Substitutions in a minibinder against GrpE

The target is protein GrpE from unclassified Euryarchaeota.

Target sequence: MIEGKFRPINVKGEDEGVQDDPLEQEQDLEGRVKDLENELQYAKAEIANVGQRAARDRTESLRYGGSSLARRIIPIFDLLEKAVEVSDSDGANGSIIEGVKLTLENLRMSFEAEGISEIEALGKVFDPTCMEAIATIPCPDDKEPGSVVEVIESGYRMHERILRASRVVVAEGDP

Starting binder sequence: QNYFLFSGGDSKRFLEFLRERIKEAIEYLFQGNSDEEEFIESQLEKARKEFPDLNEEQEEEFVRIMRRIFRFLKNQ

Predicted structure:
């Protein structure tokens, strides 16, 4: 038979005795088993670590998942507030304006429910981490130097994240 | 850079005046107007009426402030 061949060298009835020391084979296998168990424990720990990281990343994504939409809606909200202010000055129809004011308050409450709130800037010391100065004026006698004397455009934050800085007029001088 | 436009009560009056100018800028833009120089000139005339003792440096500072605010509002 051509195929023959070959007893797998590994097999059975090996002739030279010392080659197949049963005790040494068992010790070698025990060493392999221990190595594989250590590798398994390492792999299990790695899976757990990846799982914990994925859970934290998911929580962060859900916490700020609306931030992109909010950044797009906030300018629209701001423009509506300005339009209401202009319409009040011109004596526009009061019932329509009051309806829009109520709608804006409901929208503000919806923002707050998502953790979005207006940055309090008026009367505060200018803080470049959440504000941008559009202009500086001479400090009025009744205001502190370096403080915000007017808010041109309200800023917003979502939890700890700034969505839009306040745009302000600052009183000249150091606080 | 900036000097007091006035001291005492006039400083407070200037802040209130500036606030009204900002409201007018918003209204001007909402009505579909966009001519910066026309708006600034009209506001300077109002400043001269409200504060008749403005000197040239004070007028230039007022114009500079109003121009920055107007450009910011226009480019939103």
């Amino acid at each position: 038979m051509i195929e023959g061949k070959f007893r797998p060298i590994n097999v059975k009835g090996e002739d030279e005795g010392v080659q197949d020391d049963p005790l040494e084979q068992e010790q070698d296998l025990e060493g392999r088993v221990k190595d594989l168990e250590n590798e398994l424990q390492y792999a299990k720990a790695e899976i757990a670590n990846v799982g914990q990281r994925a859970a934290r990343d998911r929580t962060e994504s859900l916490r700020y998942g609306g931030s992109s939409l909010a950044r797009r809606i906030i300018p629209i909200f701001d423009l509506l507030e300005k339009a209401v202010e202009v319409s009040d000055s011109d004596g526009a129809n009061g019932s329509i304006i009051e309806g829009v004011k109520l709608t804006l308050e409901n929208l503000r409450m919806s923002f707050e429910a998502e953790g979005i709130s207006e940055i309090e800037a008026l009367g505060k010391v200018f803080d470049p981490t959440c504000m941008e100065a559009i202009a500086t004026i001479p400090c009025p006698d009744d205001k502190e130097p370096g403080s915000v004397v007017e808010v041109i455009e309200s800023g917003y934050r979502m939890h700890e994240r700034i969505l839009r800085a306040s745009r302000v007029v600052v009183a000249e001088g150091d606080p | 850079q900036n000097y007091f436009l006035f001291s005492g009560g006039d400083s407070k009056r200037f802040l209130e005046f500036l606030r009204e100018r900002i409201k007018e800028a918003i209204e001007y833009l909402f009505q579909g107007n966009s001519d910066e120089e026309e708006f600034i000139e009209s506001q300077l005339e109002k400043a001269r009426k409200e504060f008749p003792d403005l000197n040239e440096e004070q007028e230039e500072e007022f114009v500079r402030i109003m121009r920055r605010i107007f450009r910011f509002l226009k480019n939103q």

All structures and binding effects described here are predicted by computation, and none has been measured.

1. The starting binder is the first working design. Its I69, in helix 3, only grazes target I134, I152 and V169. Suppose I69E is introduced: what happens to binding? Prediction: It probably weakens, so I69 stays. The glutamate rests against target I134 and forms a salt bridge with R167, but lies near the negative E153. The binder shifts, gaining hydrogen bonds to the backbone of target T136 and P138, while binder R19 loses its hydrogen bond to target V149 and its packing against E150. A charge beside hydrophobic residues and another acid likely costs more than the salt bridge returns.

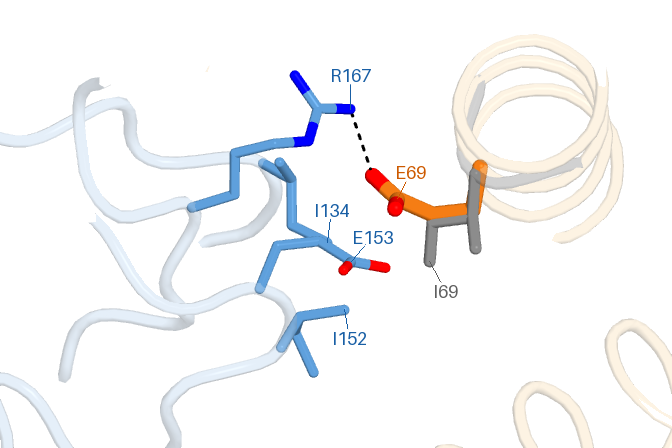
I69E is shown with target I134, I152, E153 and R167, the old side chain in gray, the new one in orange and target residues in blue. These views use one predicted model apiece and draw its polar contacts as dashes; the text counts only contacts that most of the models share.

2. Binder N2, in the N-terminal loop, lies against target P138 and hydrogen-bonds to E172 and the backbone of T136. Would the N2S mutant be preferred over the working design? Prediction: No, neither is expected to bind better, and N2 stays. Serine only brushes target E172, while binder L5 now meets target P138. Either the asparagine's contacts contribute little or the new packing offsets their loss.

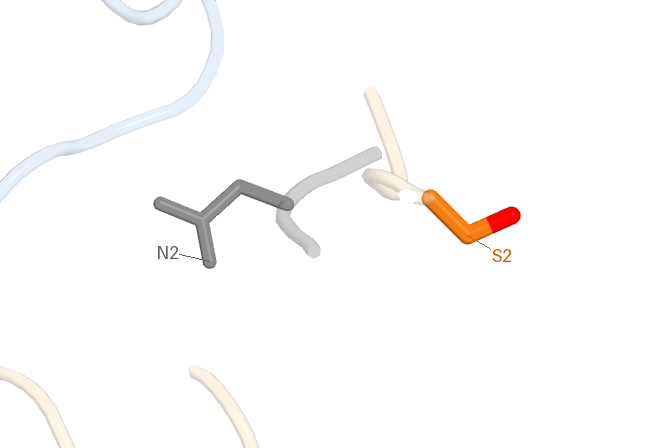
N2S is shown with no target residue near enough to draw.

3. Binder S11, in helix 1, sits against target P140. Compared with the working design, does S11A improve binding? Prediction: Yes, modelled binding improves, and S11A joins the working design. Alanine contacts both P138 and P140 of the target. Nearby, binder G8 gains a backbone-to-backbone hydrogen bond with target D141, and binder K12 gains packing and a salt bridge with target D142. A small, nonpolar, helix-favoring residue probably suits the proline rings better than a hydroxyl does, letting this end of the helix settle against the target loop.

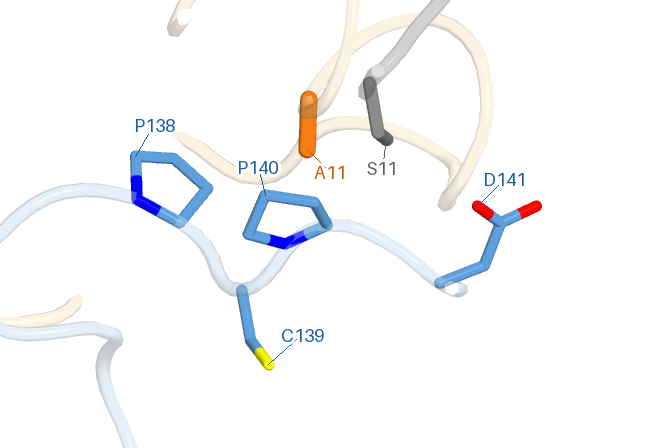
S11A is shown with target P138, C139, P140 and D141.

4. Binder L5, in the N-terminal loop, has no lasting contact with the target. What happens to binding if L5D is introduced? Prediction: Probably little changes, and L5 is retained. Aspartate is likewise out of steady contact, although binder N2 now leans on target P138 and the backbone of binder G9 hydrogen-bonds to target D141. The position seems to accept a charge because it lies outside the binding surface.

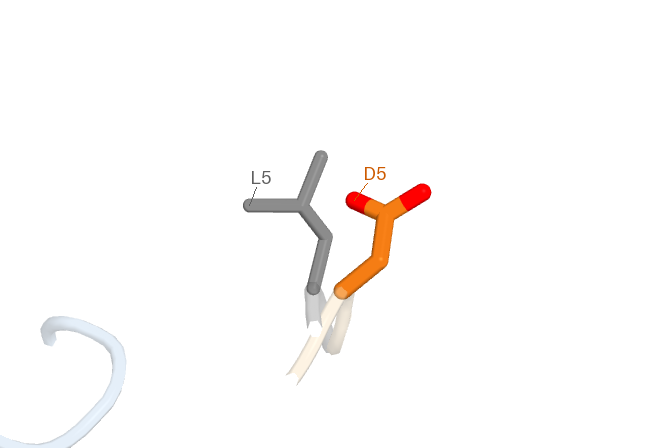
L5D is shown with no target residue within drawing range.

5. In the working design, which now carries A11, loop residue N2 only skims target E172. Would N2S be preferred in this setting? Prediction: No, computed binding is about equal, and N2 again stays. Serine makes no persistent contact with the target. The asparagine is hardly engaged here, so there is presumably little to lose.

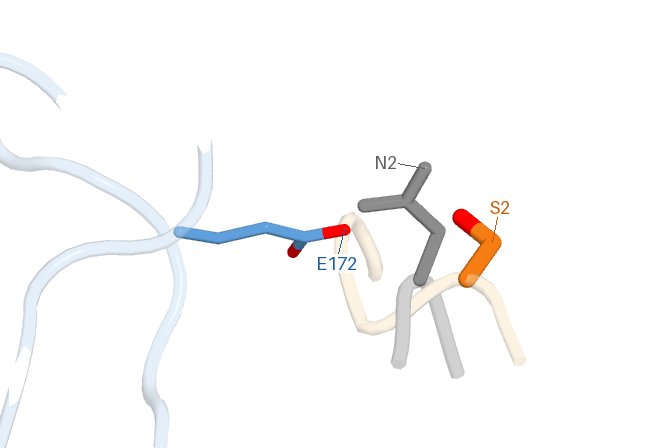
N2S is shown with target E172.

6. Binder L15, in helix 1, nestles against target I137, P140 and V149. Does the L15P mutant bind better than the working design? Prediction: No, predicted binding declines sharply, and L15 is kept. Proline touches only target P140. Binder G8 also loses its hydrogen bond to target D141, binder A11 its contact with target P138, and binder K12 its salt bridge with target D142. Proline lacks the backbone amide hydrogen that a helix uses, so it probably distorts the segment that presents these residues.

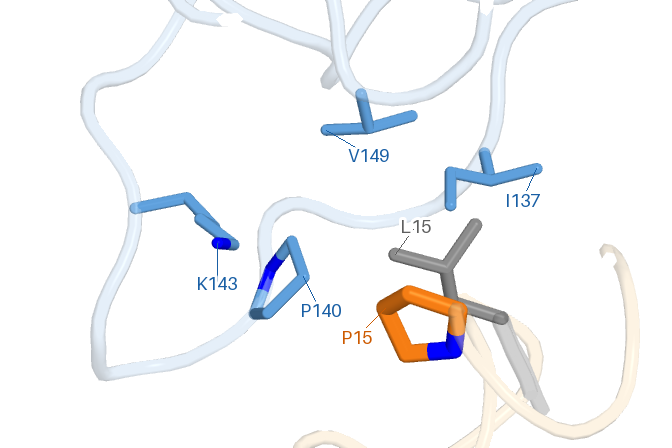
L15P is shown with target I137, P140, K143 and V149.

7. Suppose the same binder leucine, still against target I137, P140 and V149, takes the substitution L15A. What happens to binding? Prediction: It likely changes little, and the working design keeps L15. Alanine makes only glancing contact with target I137, P140 and E150, and the hydrogen bonds from binder G8 to target D141 and from binder R19 to target V149 disappear. Since these losses are tolerated, the proline penalty more plausibly comes from a disturbed helix than from the missing leucine side chain.

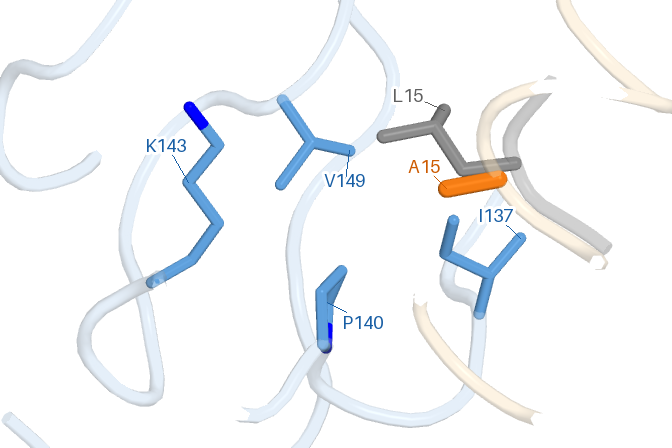
L15A is shown with target I137, P140, K143 and V149.

8. Binder R68, in helix 3, lies along target I134 and hydrogen-bonds to its backbone. Would the R68V mutant be preferred for engaging the target? Prediction: No, the working design is expected to bind far better, so R68 remains. Valine still touches target I134, but its side chain cannot form the hydrogen bond. Losing that anchor is a likely cause, and valine's weaker preference for helices may add to it.

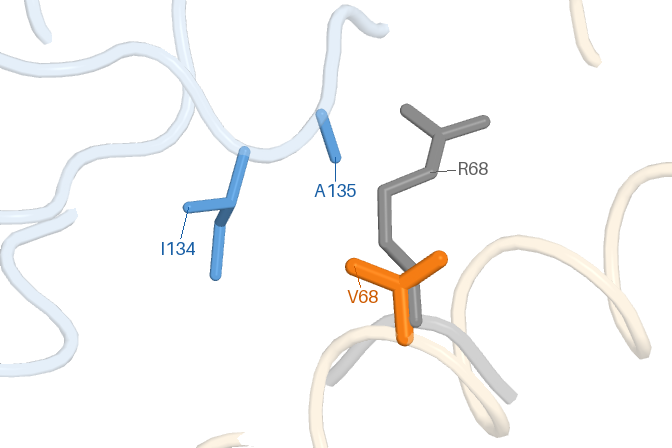
R68V is shown with target I134 and A135.

9. Binder F72, in helix 3, presses against target I134, I152, E153 and R167. Relative to the working design, does F72V improve binding? Prediction: Yes, computed binding improves, and F72V is carried forward alongside S11A. Valine reaches the same target residues. New packing appears between binder I22 and target E150, and between binder L73 and target K82. Binder Q76 trades its hydrogen bond to target E153 for packing, and binder R19 stops packing against target E150. The smaller side chain may fit this site more easily, allowing its neighbors to sit closer.

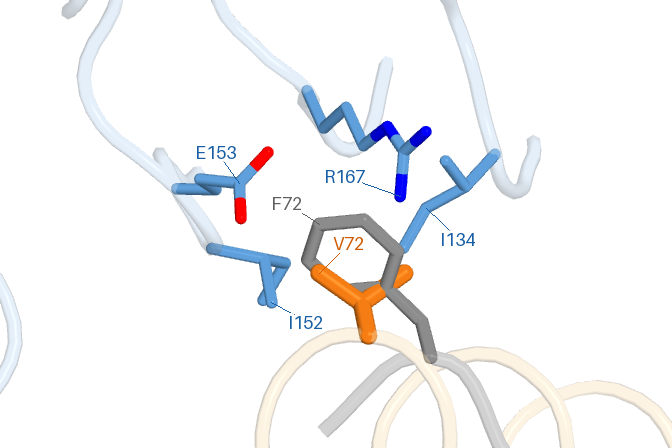
F72V is shown with target I134, I152, E153 and R167.

10. Binder E20 lies in helix 1 without a stable target partner. If E20A is introduced, how does binding respond? Prediction: It probably stays much the same, and the substitution is not adopted. Alanine also finds no partner, although binder Q76 gains packing against target D78. The charge at this position appears to matter little to the interface.

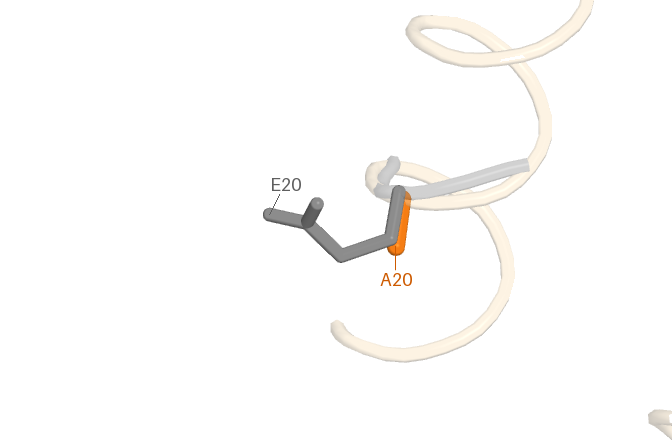
E20A is shown with no target residue close enough to include.

11. Binder Y3, in the N-terminal loop, lightly brushes target T136. Would Y3H be favored over the working design? Prediction: No, neither has the edge in modelled binding, and Y3 stays. Histidine holds no steady contact, while binder A11 regains a contact with target P140 that has lapsed in the working design. The tyrosine's faint touch seems dispensable.

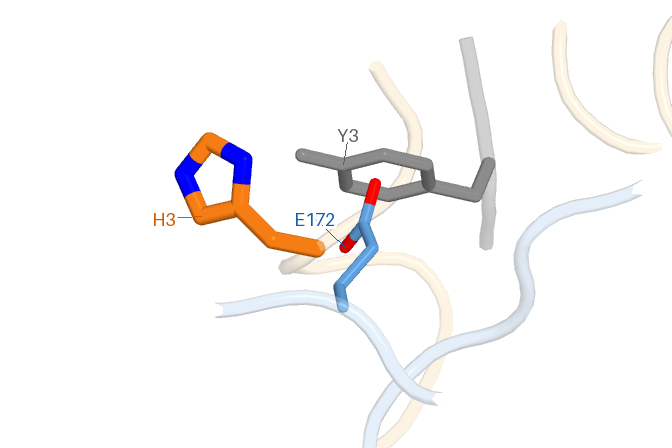
Y3H is shown with target E172.

12. Q76, the binder's C-terminal residue, hydrogen-bonds to target D78 and rests against E153. Does Q76E improve on the working design? Prediction: No, expected binding is on a par, and Q76 is retained. Glutamate gives up those contacts and only grazes target R167. A flexible chain end can probably turn away from the target's acidic side chains at little cost.

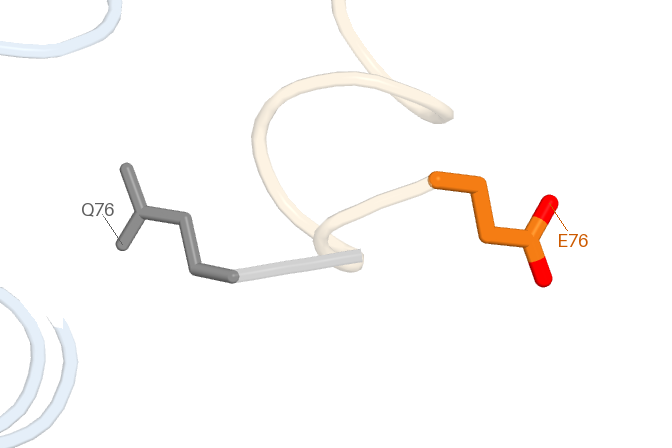
Q76E is shown with no target residue near enough to draw.

13. Suppose binder loop residue Y3, with its faint contact to target T136, takes the substitution Y3Q. What happens to binding? Prediction: Little change is likely, and Y3 remains. Glutamine has no lasting target contact. Binder A11 picks up target P140, while binder F4 lets go of target P138. Together with the histidine mutant, this suggests that the position does not need a tyrosine ring.

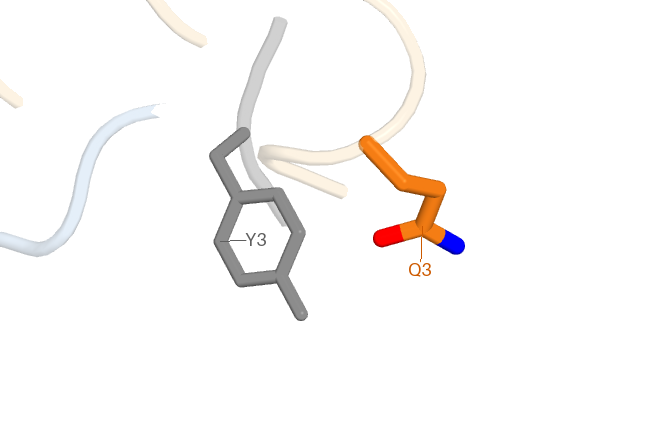
Y3Q is shown with no target residue within drawing range.

14. The binder's terminal Q76 still hydrogen-bonds to target D78 and touches E153. Would the Q76H mutant be preferred over the working design? Prediction: No, the two are expected to bind about equally, and Q76 stays. Histidine hydrogen-bonds to target D78 and E153 and lies against both, as well as L79. The richer contacts do not explain the unchanged outcome, though bonds at an exposed chain end may gain little over bonds to water.

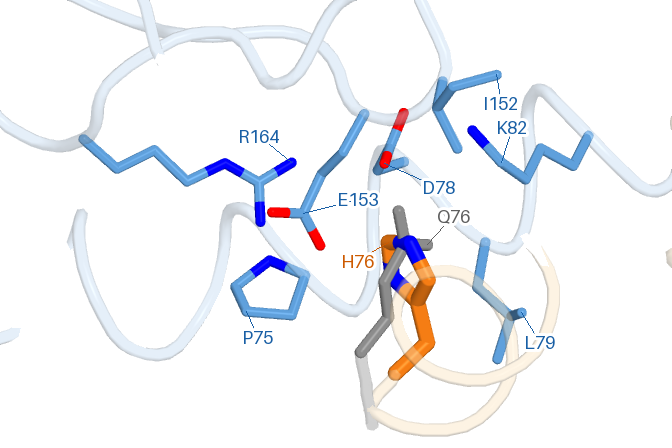
Q76H is shown with target residues including D78, L79, K82 and E153.

15. Binder F6, in the N-terminal loop, just reaches target P138. Compared with the working design, does F6I improve binding? Prediction: No, modelled binding is comparable, and F6 is kept. Isoleucine touches target P138 just as lightly, and binder A11 gains contact with target P140. Exchanging hydrophobic side chains at so marginal a contact probably buries little new surface.

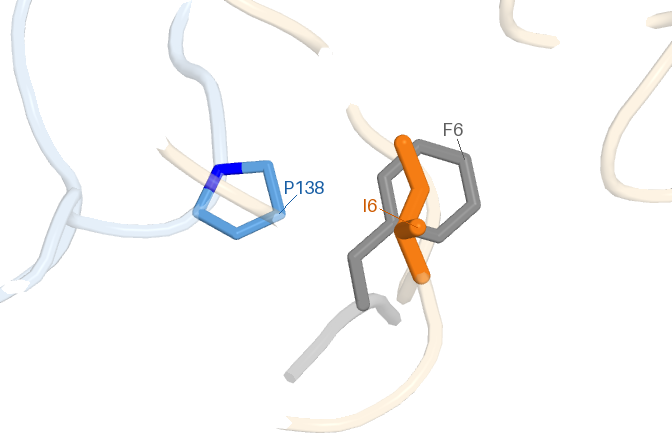
F6I is shown with target P138.

16. Binder R19, in helix 1, forms a salt bridge with target E150 and a hydrogen bond to the backbone of V149, while lying near the positive K143. Suppose R19N is introduced: what happens to binding? Prediction: It probably weakens, so R19 stays. Asparagine scarcely reaches target E150, although binder Q76 gains a hydrogen bond to target E153. Losing the arginine's reach and charge apparently outweighs any relief from repulsion. The salt bridge may be the larger loss, since L15A sheds the same hydrogen bond to target V149 with little predicted effect.

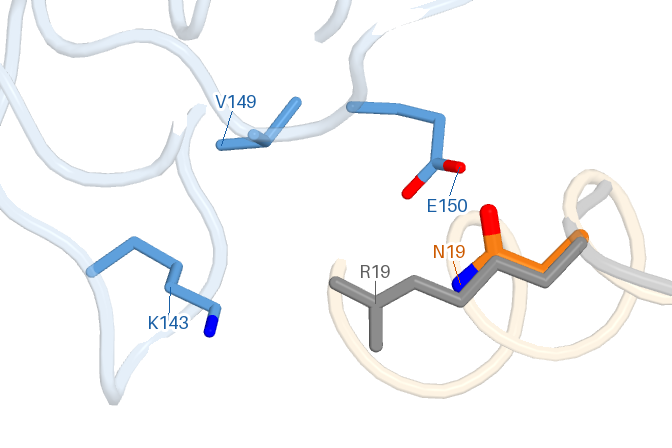
R19N is shown with target K143, V149 and E150.

The best design overall carries S11A/F72V. It is predicted to bind far better than the starting binder, and its interface is modelled with confidence.

Final binder sequence: QNYFLFSGGDAKRFLEFLRERIKEAIEYLFQGNSDEEEFIESQLEKARKEFPDLNEEQEEEFVRIMRRIFRVLKNQ

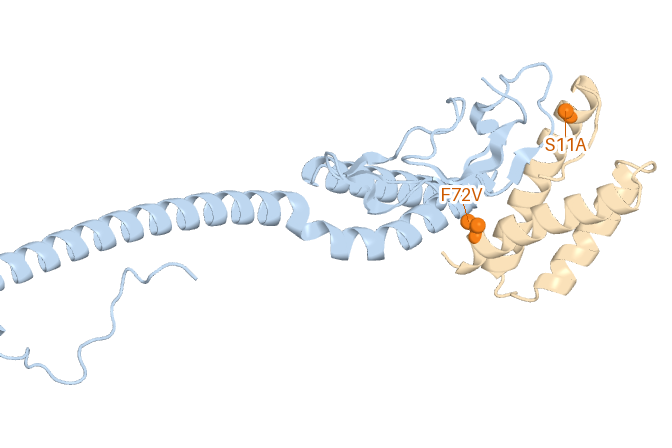
The whole final complex is shown with the target in pale blue, the binder in pale orange and the S11A/F72V side chains as orange spheres.

For this target, the predictions favor a binder that engages through helices 1 and 3, with compact nonpolar side chains at positions 11 and 72. Alanine is preferred to serine at binder position 11, beside target P138 and P140. Valine is preferred to phenylalanine at binder position 72, against target I134, I152, E153 and R167. The predictions also favor keeping long, hydrogen-bonding arginines, with binder R19 reaching target E150 and binder R68 reaching the backbone of target I134.

Binder position 69, next to target I152, does better in the models as isoleucine than as glutamate. Binder F14, I22, I26, F30, I65 and L73 supply further hydrophobic contact, and binder K12 pairs with target D142, although no mutant tests these residues.

The changes to avoid, by these predictions, are an acid at binder position 69, short neutral replacements for R19 or R68, and proline at position 15, where either leucine or alanine serves. The substitutions tried in the binder's N-terminal loop, at E20 and at Q76 leave predicted binding about level, even when they add contacts.